The target was bacterial aspartate 1-decarboxylase, the enzyme that converts aspartate to β-alanine. The site was a largely hydrophobic surface formed mostly by β-strands, and the binder was a nanobody. All structures and outcomes described here were predicted by computation, and none was measured.

Target sequence: MYRCMCRCKIKGGRVTDKNIYYEGSITLDKKILEASGILPGEMVYVLNINNGARVSTYTIEGKENSGTICLNGPSARYFEKGDEVIILAVSFVSEEELGKGWKLKITELDENNRVKKG

Starting nanobody: QVQLVESGGGLVQAGGSLRLSCAASGRLSSTADMGWFRQAPGKEREFVAAIFWFNGNTYYADSVKGRFTISRDNAKNTVYLQMNSLKPEDTAVYYCAAWEVALDEYHGPEIIMYWGQGTQVTVSS

Backbone model:
């Protein structure tokens, strides 16, 4: 049996911008991508804590140390600037692999979308 | 209760094509994401392709990229896998899967996953 497992979780991030007419994606500060282990182009779920909305889209690398969390395209309709979000990357993993140990990487952001140390 | 029913498997010669279908019934949300996995004899089940409800984006395992195409008919809650240029290495049981990501206020994100029974694809050389 395979399970859909959370591999990476980014929490505490806040939307900095949105662009409803651009190609669907989420732009994330390069440091956020590096810290979380999420590659540019990877599919993620974006969960809006403020209104309960959820979308899936792919990531685009944003400027390093910009604090950027920008929803592009149709997903922008479900977010407002300042909304707190959780971003998840998942993997489909066998129960055999889970038996060897599963490790969720959690990346916390501060109020300026900087990666917290520790 | 959610049921996923695959069809379209069978025996085909190398280089041939098959089209798999997976119909979802029951209370599967129209916003669920869907995909295909496969399991060859003696091997672990592996990801093949996924299609995401929100934006229709598709993802493929490297071993099938360019040969397989996933598509979805949202009105019928049905996902398809068009398999072209089939190789003996594609021989496997193909499983349809659907999953939903929910936000639980007290427990955080939760992933609910459903599986079909599988359909056999055999590619002879």
């Amino acid at each position: 049996m395979y399970r859909c497992m959370c591999r990476c979780k980014i929490k505490g991030g806040r939307v900095t911008d949105k662009n409803i007419y651009y190609e669907g994606s989420i732009t994330l500060d390069k440091k956020i991508l590096e810290a979380s282990g999420i590659l540019p182009g990877e599919m993620v779920y974006v969960l809006n804590i403020n209104n309960g909305a959820r979308v899936s889209t792919y990531t685009i690398e944003g400027k390093e140390n910009s604090g950027t969390i920008c929803l592009n395209g149709p997903s922008a309709r479900y977010f407002e600037k300042g909304d707190e979000v959780i971003i998840l990357a998942v993997s489909f993993v066998s129960e055999e692999e889970l038996g060897k140990g599963w490790k969720l990487k959690i990346t916390e952001l501060d109020e300026n979308n900087r990666v917290k140390k520790g | 209760q959610v049921q996923l029913v695959e069809s379209g498997g069978g025996l085909v010669q190398a280089g041939g094509s098959l089209r798999l279908s997976c119909a979802a019934s029951g209370r599967l949300s129209s916003t669920a994401d869907m995909g295909w996995f496969r399991q060859a004899p003696g091997k672990e089940r592996e990801f093949v392709a996924a299609i995401f409800w929100f934006n229709g984006n598709t993802y493929y395992a490297d071993s099938v990229k360019g040969r397989f195409t996933i598509s979805r008919d949202n009105a019928k809650n049905t996902v398809y896998l068009q398999m072209n240029s089939l190789k003996p290495e594609d021989t496997a049981v193909y499983y349809c899967a659907a999953w939903e990501v929910a936000l639980d206020e007290y427990h955080g994100p939760e992933i609910i996953m459903y599986w079909g029974q599988g359909t056999q694809v055999t590619v002879s050389s």

Residues were numbered sequentially along each chain, not by an antibody scheme. In the starting model, the binder's CDR1 and CDR3 met target Tyr45, while CDR2 covered target Met43 and reached Tyr78. CDR3 also stretched from target Leu47 to Cys4, and the framework rested against target Tyr2 and Phe92. Every substitution was made in the binder, on the best design so far.

## Trial 1

With Asn55 to Ser, Val101 to Thr and Leu103 to Asn, predicted affinity fell. In CDR3, Val101 had rested against target Tyr45 and Leu103 against target Leu47, while Asn55 in CDR2 only grazed target Ser56. The variant could not be placed reliably. Making two hydrophobic contacts polar was a plausible cause, and the starting design was kept.

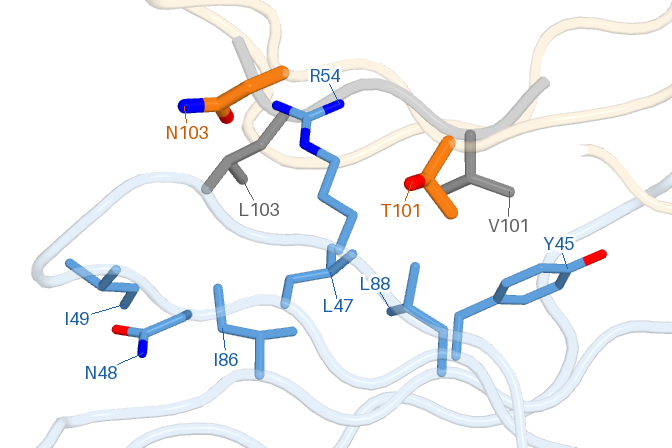
Binder Val101 to Thr and Leu103 to Asn near target Tyr45, Leu47 and Arg54, with old side chains gray, new ones orange and target residues blue. Dashes in these pictures mark polar contacts in a single prediction; the discussion ignores those that don't recur across predictions.

## Trial 2

Asn55 to Gln, Trp99 to Met and Val101 to Met loosened the predicted hold on the target and were dropped. Trp99 in CDR3 had hydrogen-bonded to target Tyr45 and touched target Phe92. Methionine has neither its ring nor its hydrogen-bond donor, but without a dependable pose the three effects could not be separated.

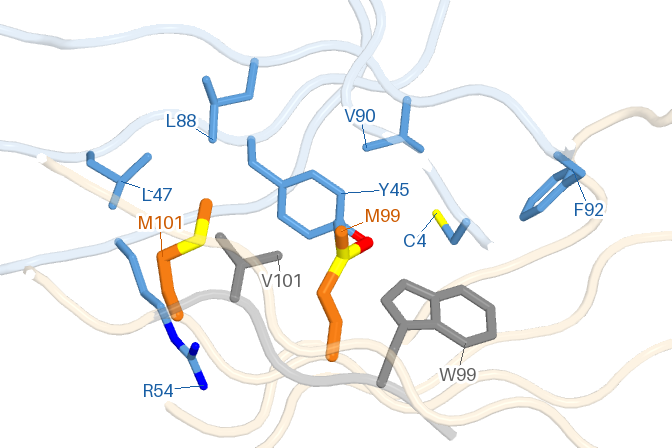
Binder Val101 to Met and Trp99 to Met near target Tyr45, Val90 and Phe92.

## Trial 3

Predicted binding was impaired by Leu103 to Gln alone, which was discarded. Leucine had lain against target Leu47, and the glutamine variant had no convincing placement. This suggested that the position needed a nonpolar side chain.

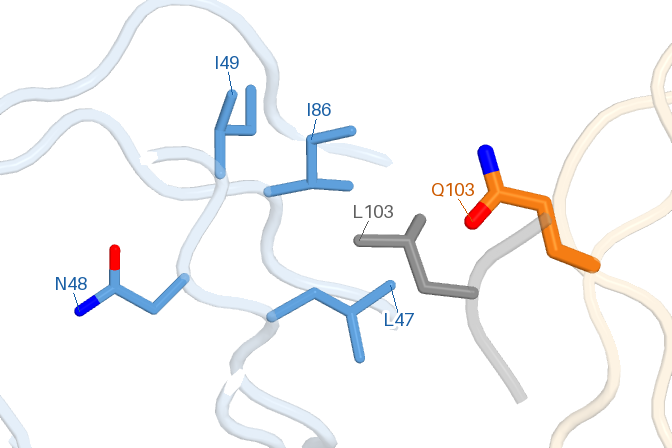
Binder Leu103 to Gln near target Leu47, Ile49 and Ile86.

## Trial 4

Asn57 to Arg with Trp99 to Met lowered predicted affinity, so neither was kept. Asn57 in CDR2 had only brushed target Met43, and the new pose was uncertain. Losing the tryptophan's hold on target Tyr45 and Phe92 may have mattered, as may bringing a charge close to that methionine.

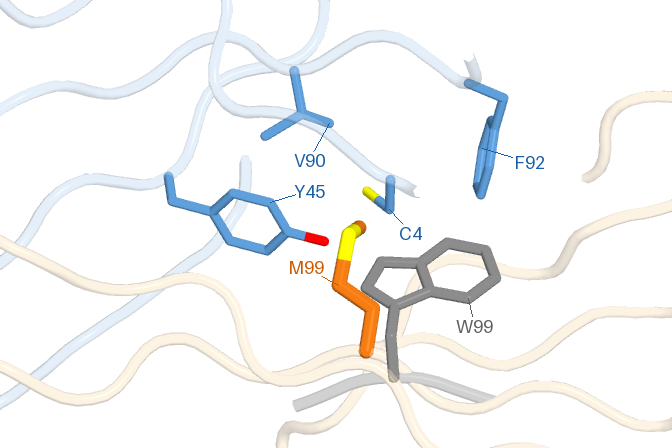
Binder Trp99 to Met near target Tyr45, Val90 and Phe92.

## Trial 5

Asp33 to Lys, Tyr59 to Arg and Ile111 to Ala left the modelled grip looser and were set aside. Asp33 in CDR1 had hydrogen-bonded to target Tyr45, Tyr59 in CDR2 had touched target Met43, and Ile111 in CDR3 had met target Cys4. No reliable pose emerged, and the charge reversal, the lost ring or the shortened side chain could each have contributed.

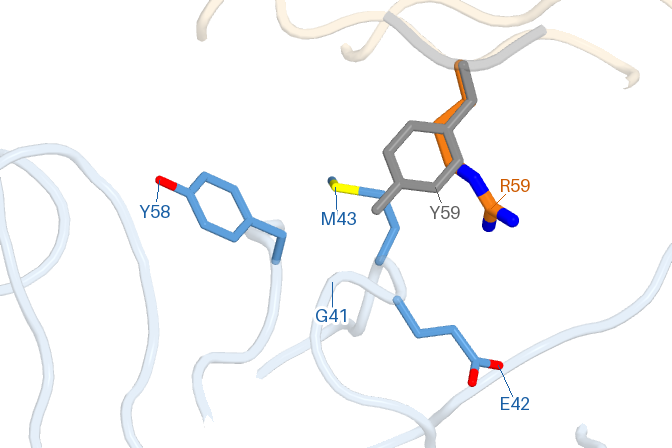
Binder Tyr59 to Arg near target Gly41, Met43 and Tyr58, with the variant laid onto the earlier design's pose.

## Trial 6

Predicted binding improved under Asn57 to Ile and Glu100 to Trp. Ile57 settled against target Met43, and Trp100 in CDR3 against target Arg54, where the old residues had made only glancing contact. Isoleucine suits a greasy methionine, and an indole ring can lie along an arginine, so either may have helped. This became the best design so far.

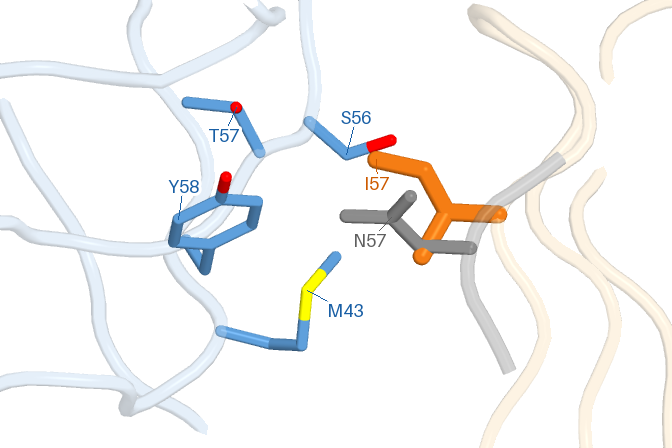
Binder Asn57 to Ile near target Met43, Ser56, Thr57 and Tyr58.

## Trial 7

As a result of Thr31 to Asn, Phe52 to Tyr and Gly108 to Asp, predicted affinity rose greatly. Asn31 in CDR1 preserved a backbone hydrogen bond to target Arg54. Tyr52 in CDR2 stayed against target Met43, though its contact with target Tyr45 lapsed in this model. In CDR3, Asp108 formed a salt bridge with target Lys9, where glycine had made no lasting contact.

Nearby, His107 gained a backbone hydrogen bond to target Lys9 and contact with target Ile49. Leu103 reached target Ile86, while Pro109 left target Leu47 and Ile86. The salt bridge may have anchored a rearranged loop, although it was not tested alone. All three substitutions were carried forward.

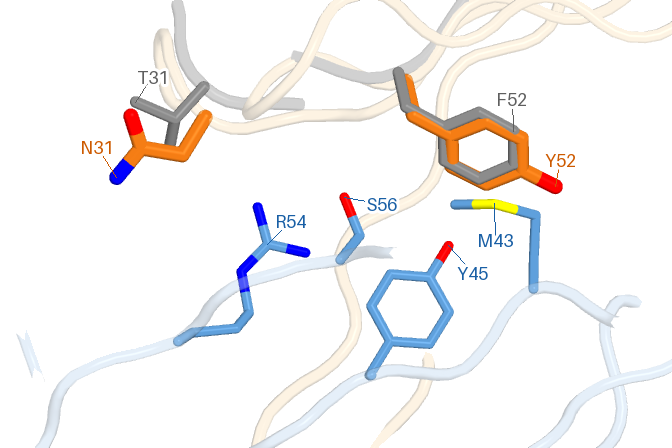
Binder Phe52 to Tyr and Thr31 to Asn near target Met43, Tyr45 and Arg54.

## Trial 8

Asp33 to Gln, Tyr59 to Arg and Ala102 to Asp made the predicted hold much looser and were rejected. Of the old residues, only Asp33 had been firmly engaged, with target Tyr45, while Ala102 in CDR3 skimmed target Leu47. The pose was unresolved, but a disturbed hydrogen bond or a charge beside that leucine could have been responsible.

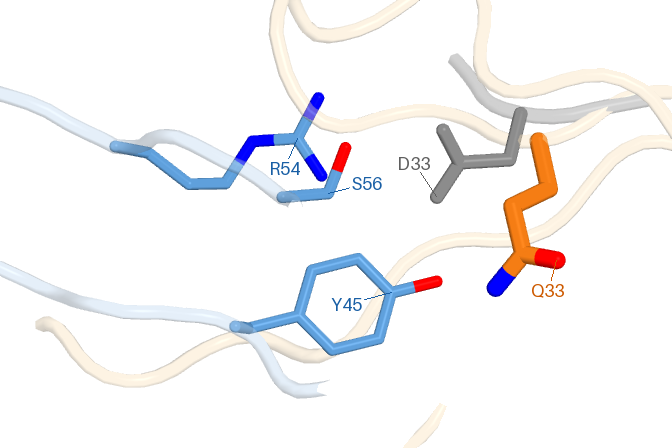
Binder Asp33 to Gln near target Tyr45, Arg54 and Ser56, overlaid on the earlier design's pose.

## Trial 9

Predicted binding was severely impaired by Leu103 to Asp, which was not retained. The aspartate made a salt bridge with target Lys9 but gave up leucine's contacts with target Leu47 and Ile86. As with glutamine, a polar group seemed a poor exchange for hydrophobic packing, even with a charged partner available.

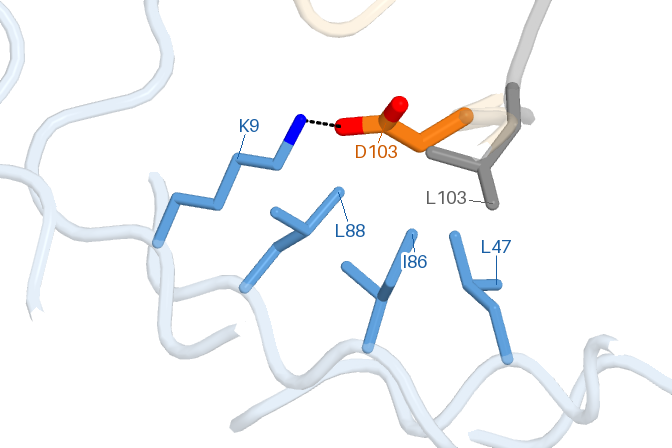
Binder Leu103 to Asp near target Lys9, Leu47, Ile86 and Leu88.

## Trial 10

With Asn31 to Ala, Ile57 to Val and Ile111 to Leu, predicted affinity dropped sharply, and the set was discarded. Asn31 had bonded through the backbone to target Arg54, Ile57 had touched target Met43 and Thr57, and Ile111 had lain along target Cys4, Met5 and Cys6. No trustworthy pose remained. Side-chain size and branching may have mattered at these packed positions.

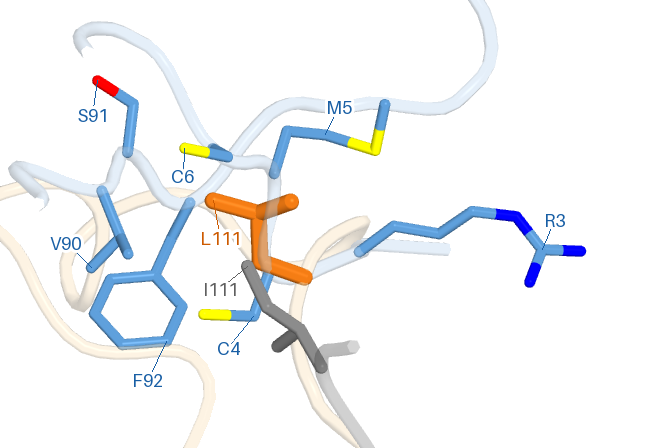
Binder Ile111 to Leu near target Cys4, Met5 and Cys6, superimposed on the earlier design's pose.

## Trial 11

Asp33 to Asn, Asn55 to Asp and Asp108 to His greatly loosened the modelled hold and were dropped. They removed the carboxylates that had engaged target Tyr45 and Lys9, and added one at a position with no persistent contact. The variant's placement was uncertain, and either loss could have been costly.

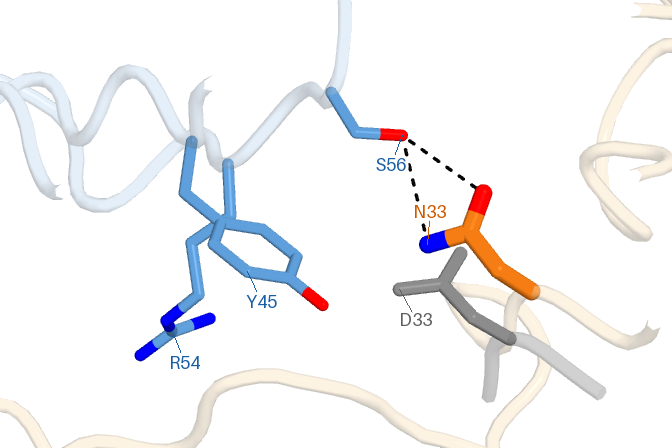
Binder Asp33 to Asn near target Tyr45, Arg54 and Ser56.

## Trial 12

Predicted binding improved with Ala102 to Gly alone, giving a new best design so far. Alanine had grazed target Leu47, and glycine lightly touched target Leu47 and Leu88. Such faint contacts did not explain the gain, though glycine's backbone freedom may have let CDR3 settle more comfortably.

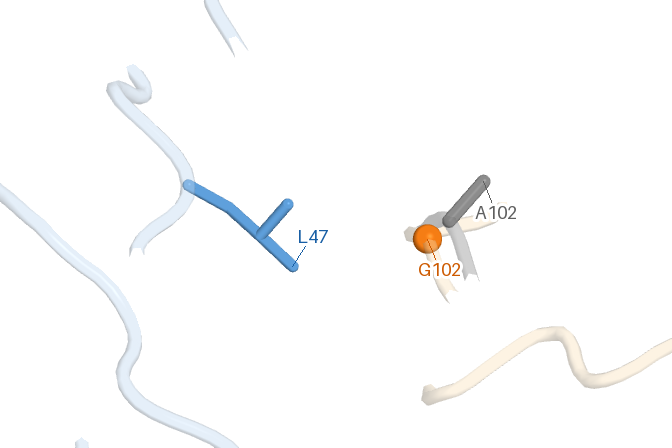
Binder Ala102 to Gly beside target Leu47.

## Trial 13

Met34 to Ser, Glu105 to Asp and Met113 to Leu caused a large loss of predicted affinity and were not kept. Positions 34 and 105 had no stable target contact before or after, and Leu113 in CDR3 retained methionine's contacts with target Arg3, Cys4 and Phe92. Elsewhere, Ile57 lost target Met43, Val101 lost target Val90 and Leu103 lost target Ile86, suggesting an indirect shift of the loops.

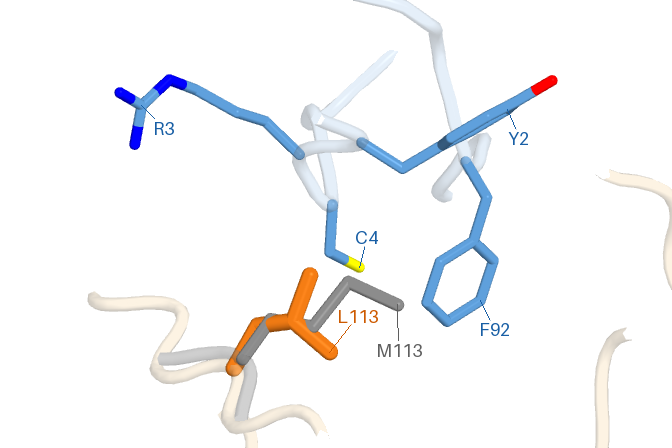
Binder Met113 to Leu near target Tyr2, Arg3, Cys4 and Phe92.

## Trial 14

Met113 to Leu alone left the predicted hold far looser and was rejected. Leucine again touched target Arg3, Cys4 and Phe92, while nearby Ile111 lost target Met5. That small difference did not readily account for so large a decline.

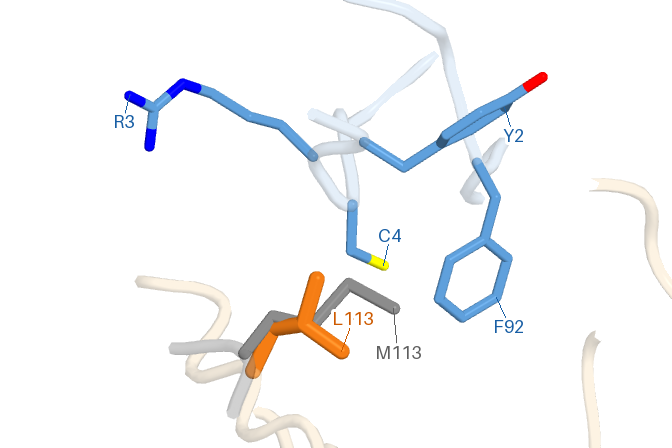
Binder Met113 to Leu among target Tyr2, Arg3, Cys4 and Phe92.

## Trial 15

Predicted binding was impaired under Tyr59 to Gly, Val101 to Ile and Gly102 to Ser, so the trial 12 design stood. Gly59 lost the tyrosine's contact with target Met43 and its hydrogen bond to the backbone of target Gly41. Ile101 kept valine's contacts with target Tyr45, Val90 and Arg54, and Ser102 only brushed target Leu47. Pro109 traded target Lys9 for Leu104, and Ile57 gained target Thr57. Giving up the flexible glycine at 102 was one possible cause.

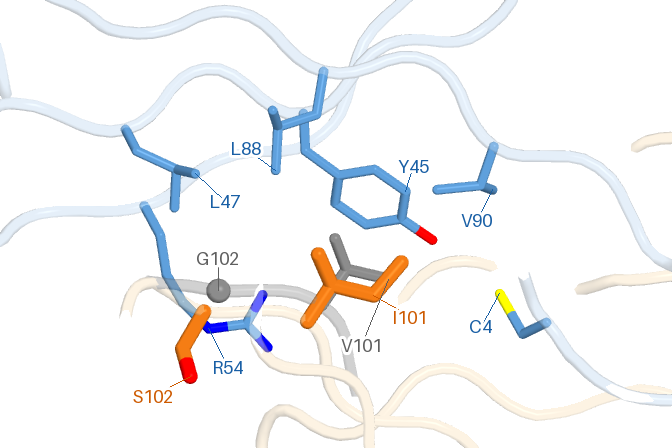
Binder Val101 to Ile and Gly102 to Ser near target Tyr45, Leu47, Arg54 and Val90.

## Trial 16

With Asn31 to Tyr, Tyr52 to Val and Ile111 to Trp, predicted affinity fell steeply, and all three were discarded. No credible pose was found. Valine removed a ring that had spanned target Met43 and Tyr45, while the bulkier residues may have crowded target Arg54 and the strand from Cys4 to Cys6.

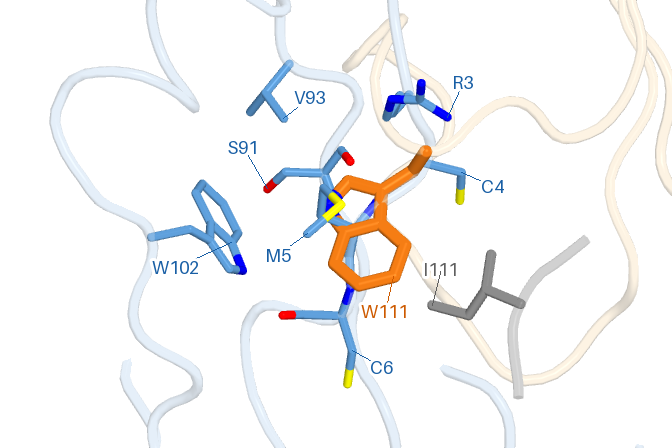
Binder Ile111 to Trp near target Cys4, Met5 and Cys6, with the variant laid onto the earlier design's pose.

## Trial 17

Tyr59 to Leu, Tyr106 to Ser and Met113 to Leu tightened the predicted hold and were kept. Leu59 lost the hydrogen bond to target Gly41 and only skimmed target Met43. Position 106 in CDR3 remained without steady contact, Leu113 kept the same target neighbours, and Ile57 gained target Thr57. The contacts did not explain the improvement. Since Met113 to Leu had fared badly alone, its effect apparently depended on the accompanying substitutions.

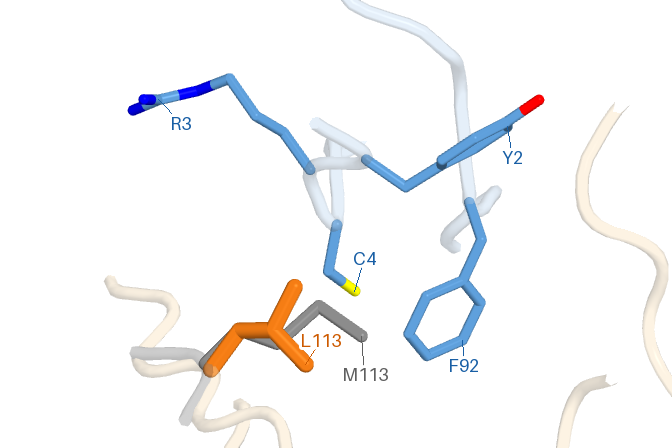
Binder Met113 to Leu beside target Tyr2, Arg3, Cys4 and Phe92.

## The resulting design

The trial 17 design was the best overall, with a confidently modelled interface and far better predicted binding than the start. It carried Thr31 to Asn, Phe52 to Tyr, Asn57 to Ile, Tyr59 to Leu, Glu100 to Trp, Ala102 to Gly, Tyr106 to Ser, Gly108 to Asp and Met113 to Leu.

Final nanobody: QVQLVESGGGLVQAGGSLRLSCAASGRLSSNADMGWFRQAPGKEREFVAAIYWFNGITLYADSVKGRFTISRDNAKNTVYLQMNSLKPEDTAVYYCAAWWVGLDESHDPEIILYWGQGTQVTVSS

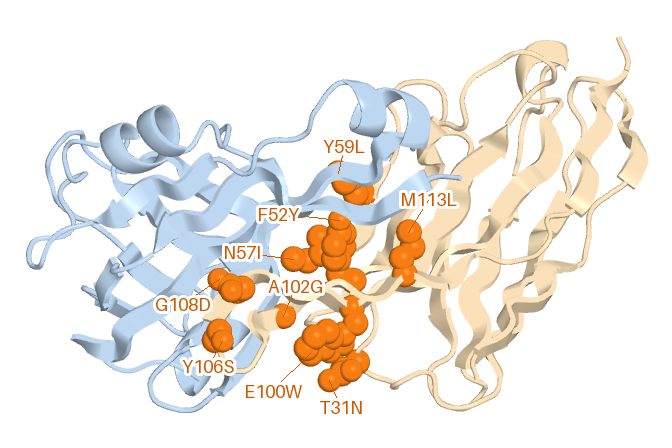
The whole final complex, with the target pale blue, the binder pale orange and side chains that differ from the start as orange spheres.

## What this target wanted

The predictions favored broad hydrophobic coverage with well-placed polar anchors. Target Tyr45 was held by hydrogen bonds from binder Asp33 and Trp99 and by packing from Tyr52 and Val101. In CDR2, the favored design placed Ile57 against target Met43 and aromatic Phe54 against target Pro74 and Tyr78. The framework's Phe37 covered target Phe92, while its Arg45 and Trp115 held target Tyr2.

In CDR3, the models favored aromatic Trp100 against target Arg54, flexible Gly102, nonpolar Leu103 against target Leu47 and Ile86, and acidic Asp108 facing target Lys9. Ile111 and Leu113 covered the strand around target Cys4. Of these preferences, only those at 102 and 103 were supported by single substitutions.

The clearest things to avoid were a polar or charged residue at 103 and Met113 to Leu on its own. Every variant that replaced Asp33, Trp99, Val101 or Ile111 also had weaker predicted binding, though always alongside other substitutions, so the predictions favored leaving those residues in place.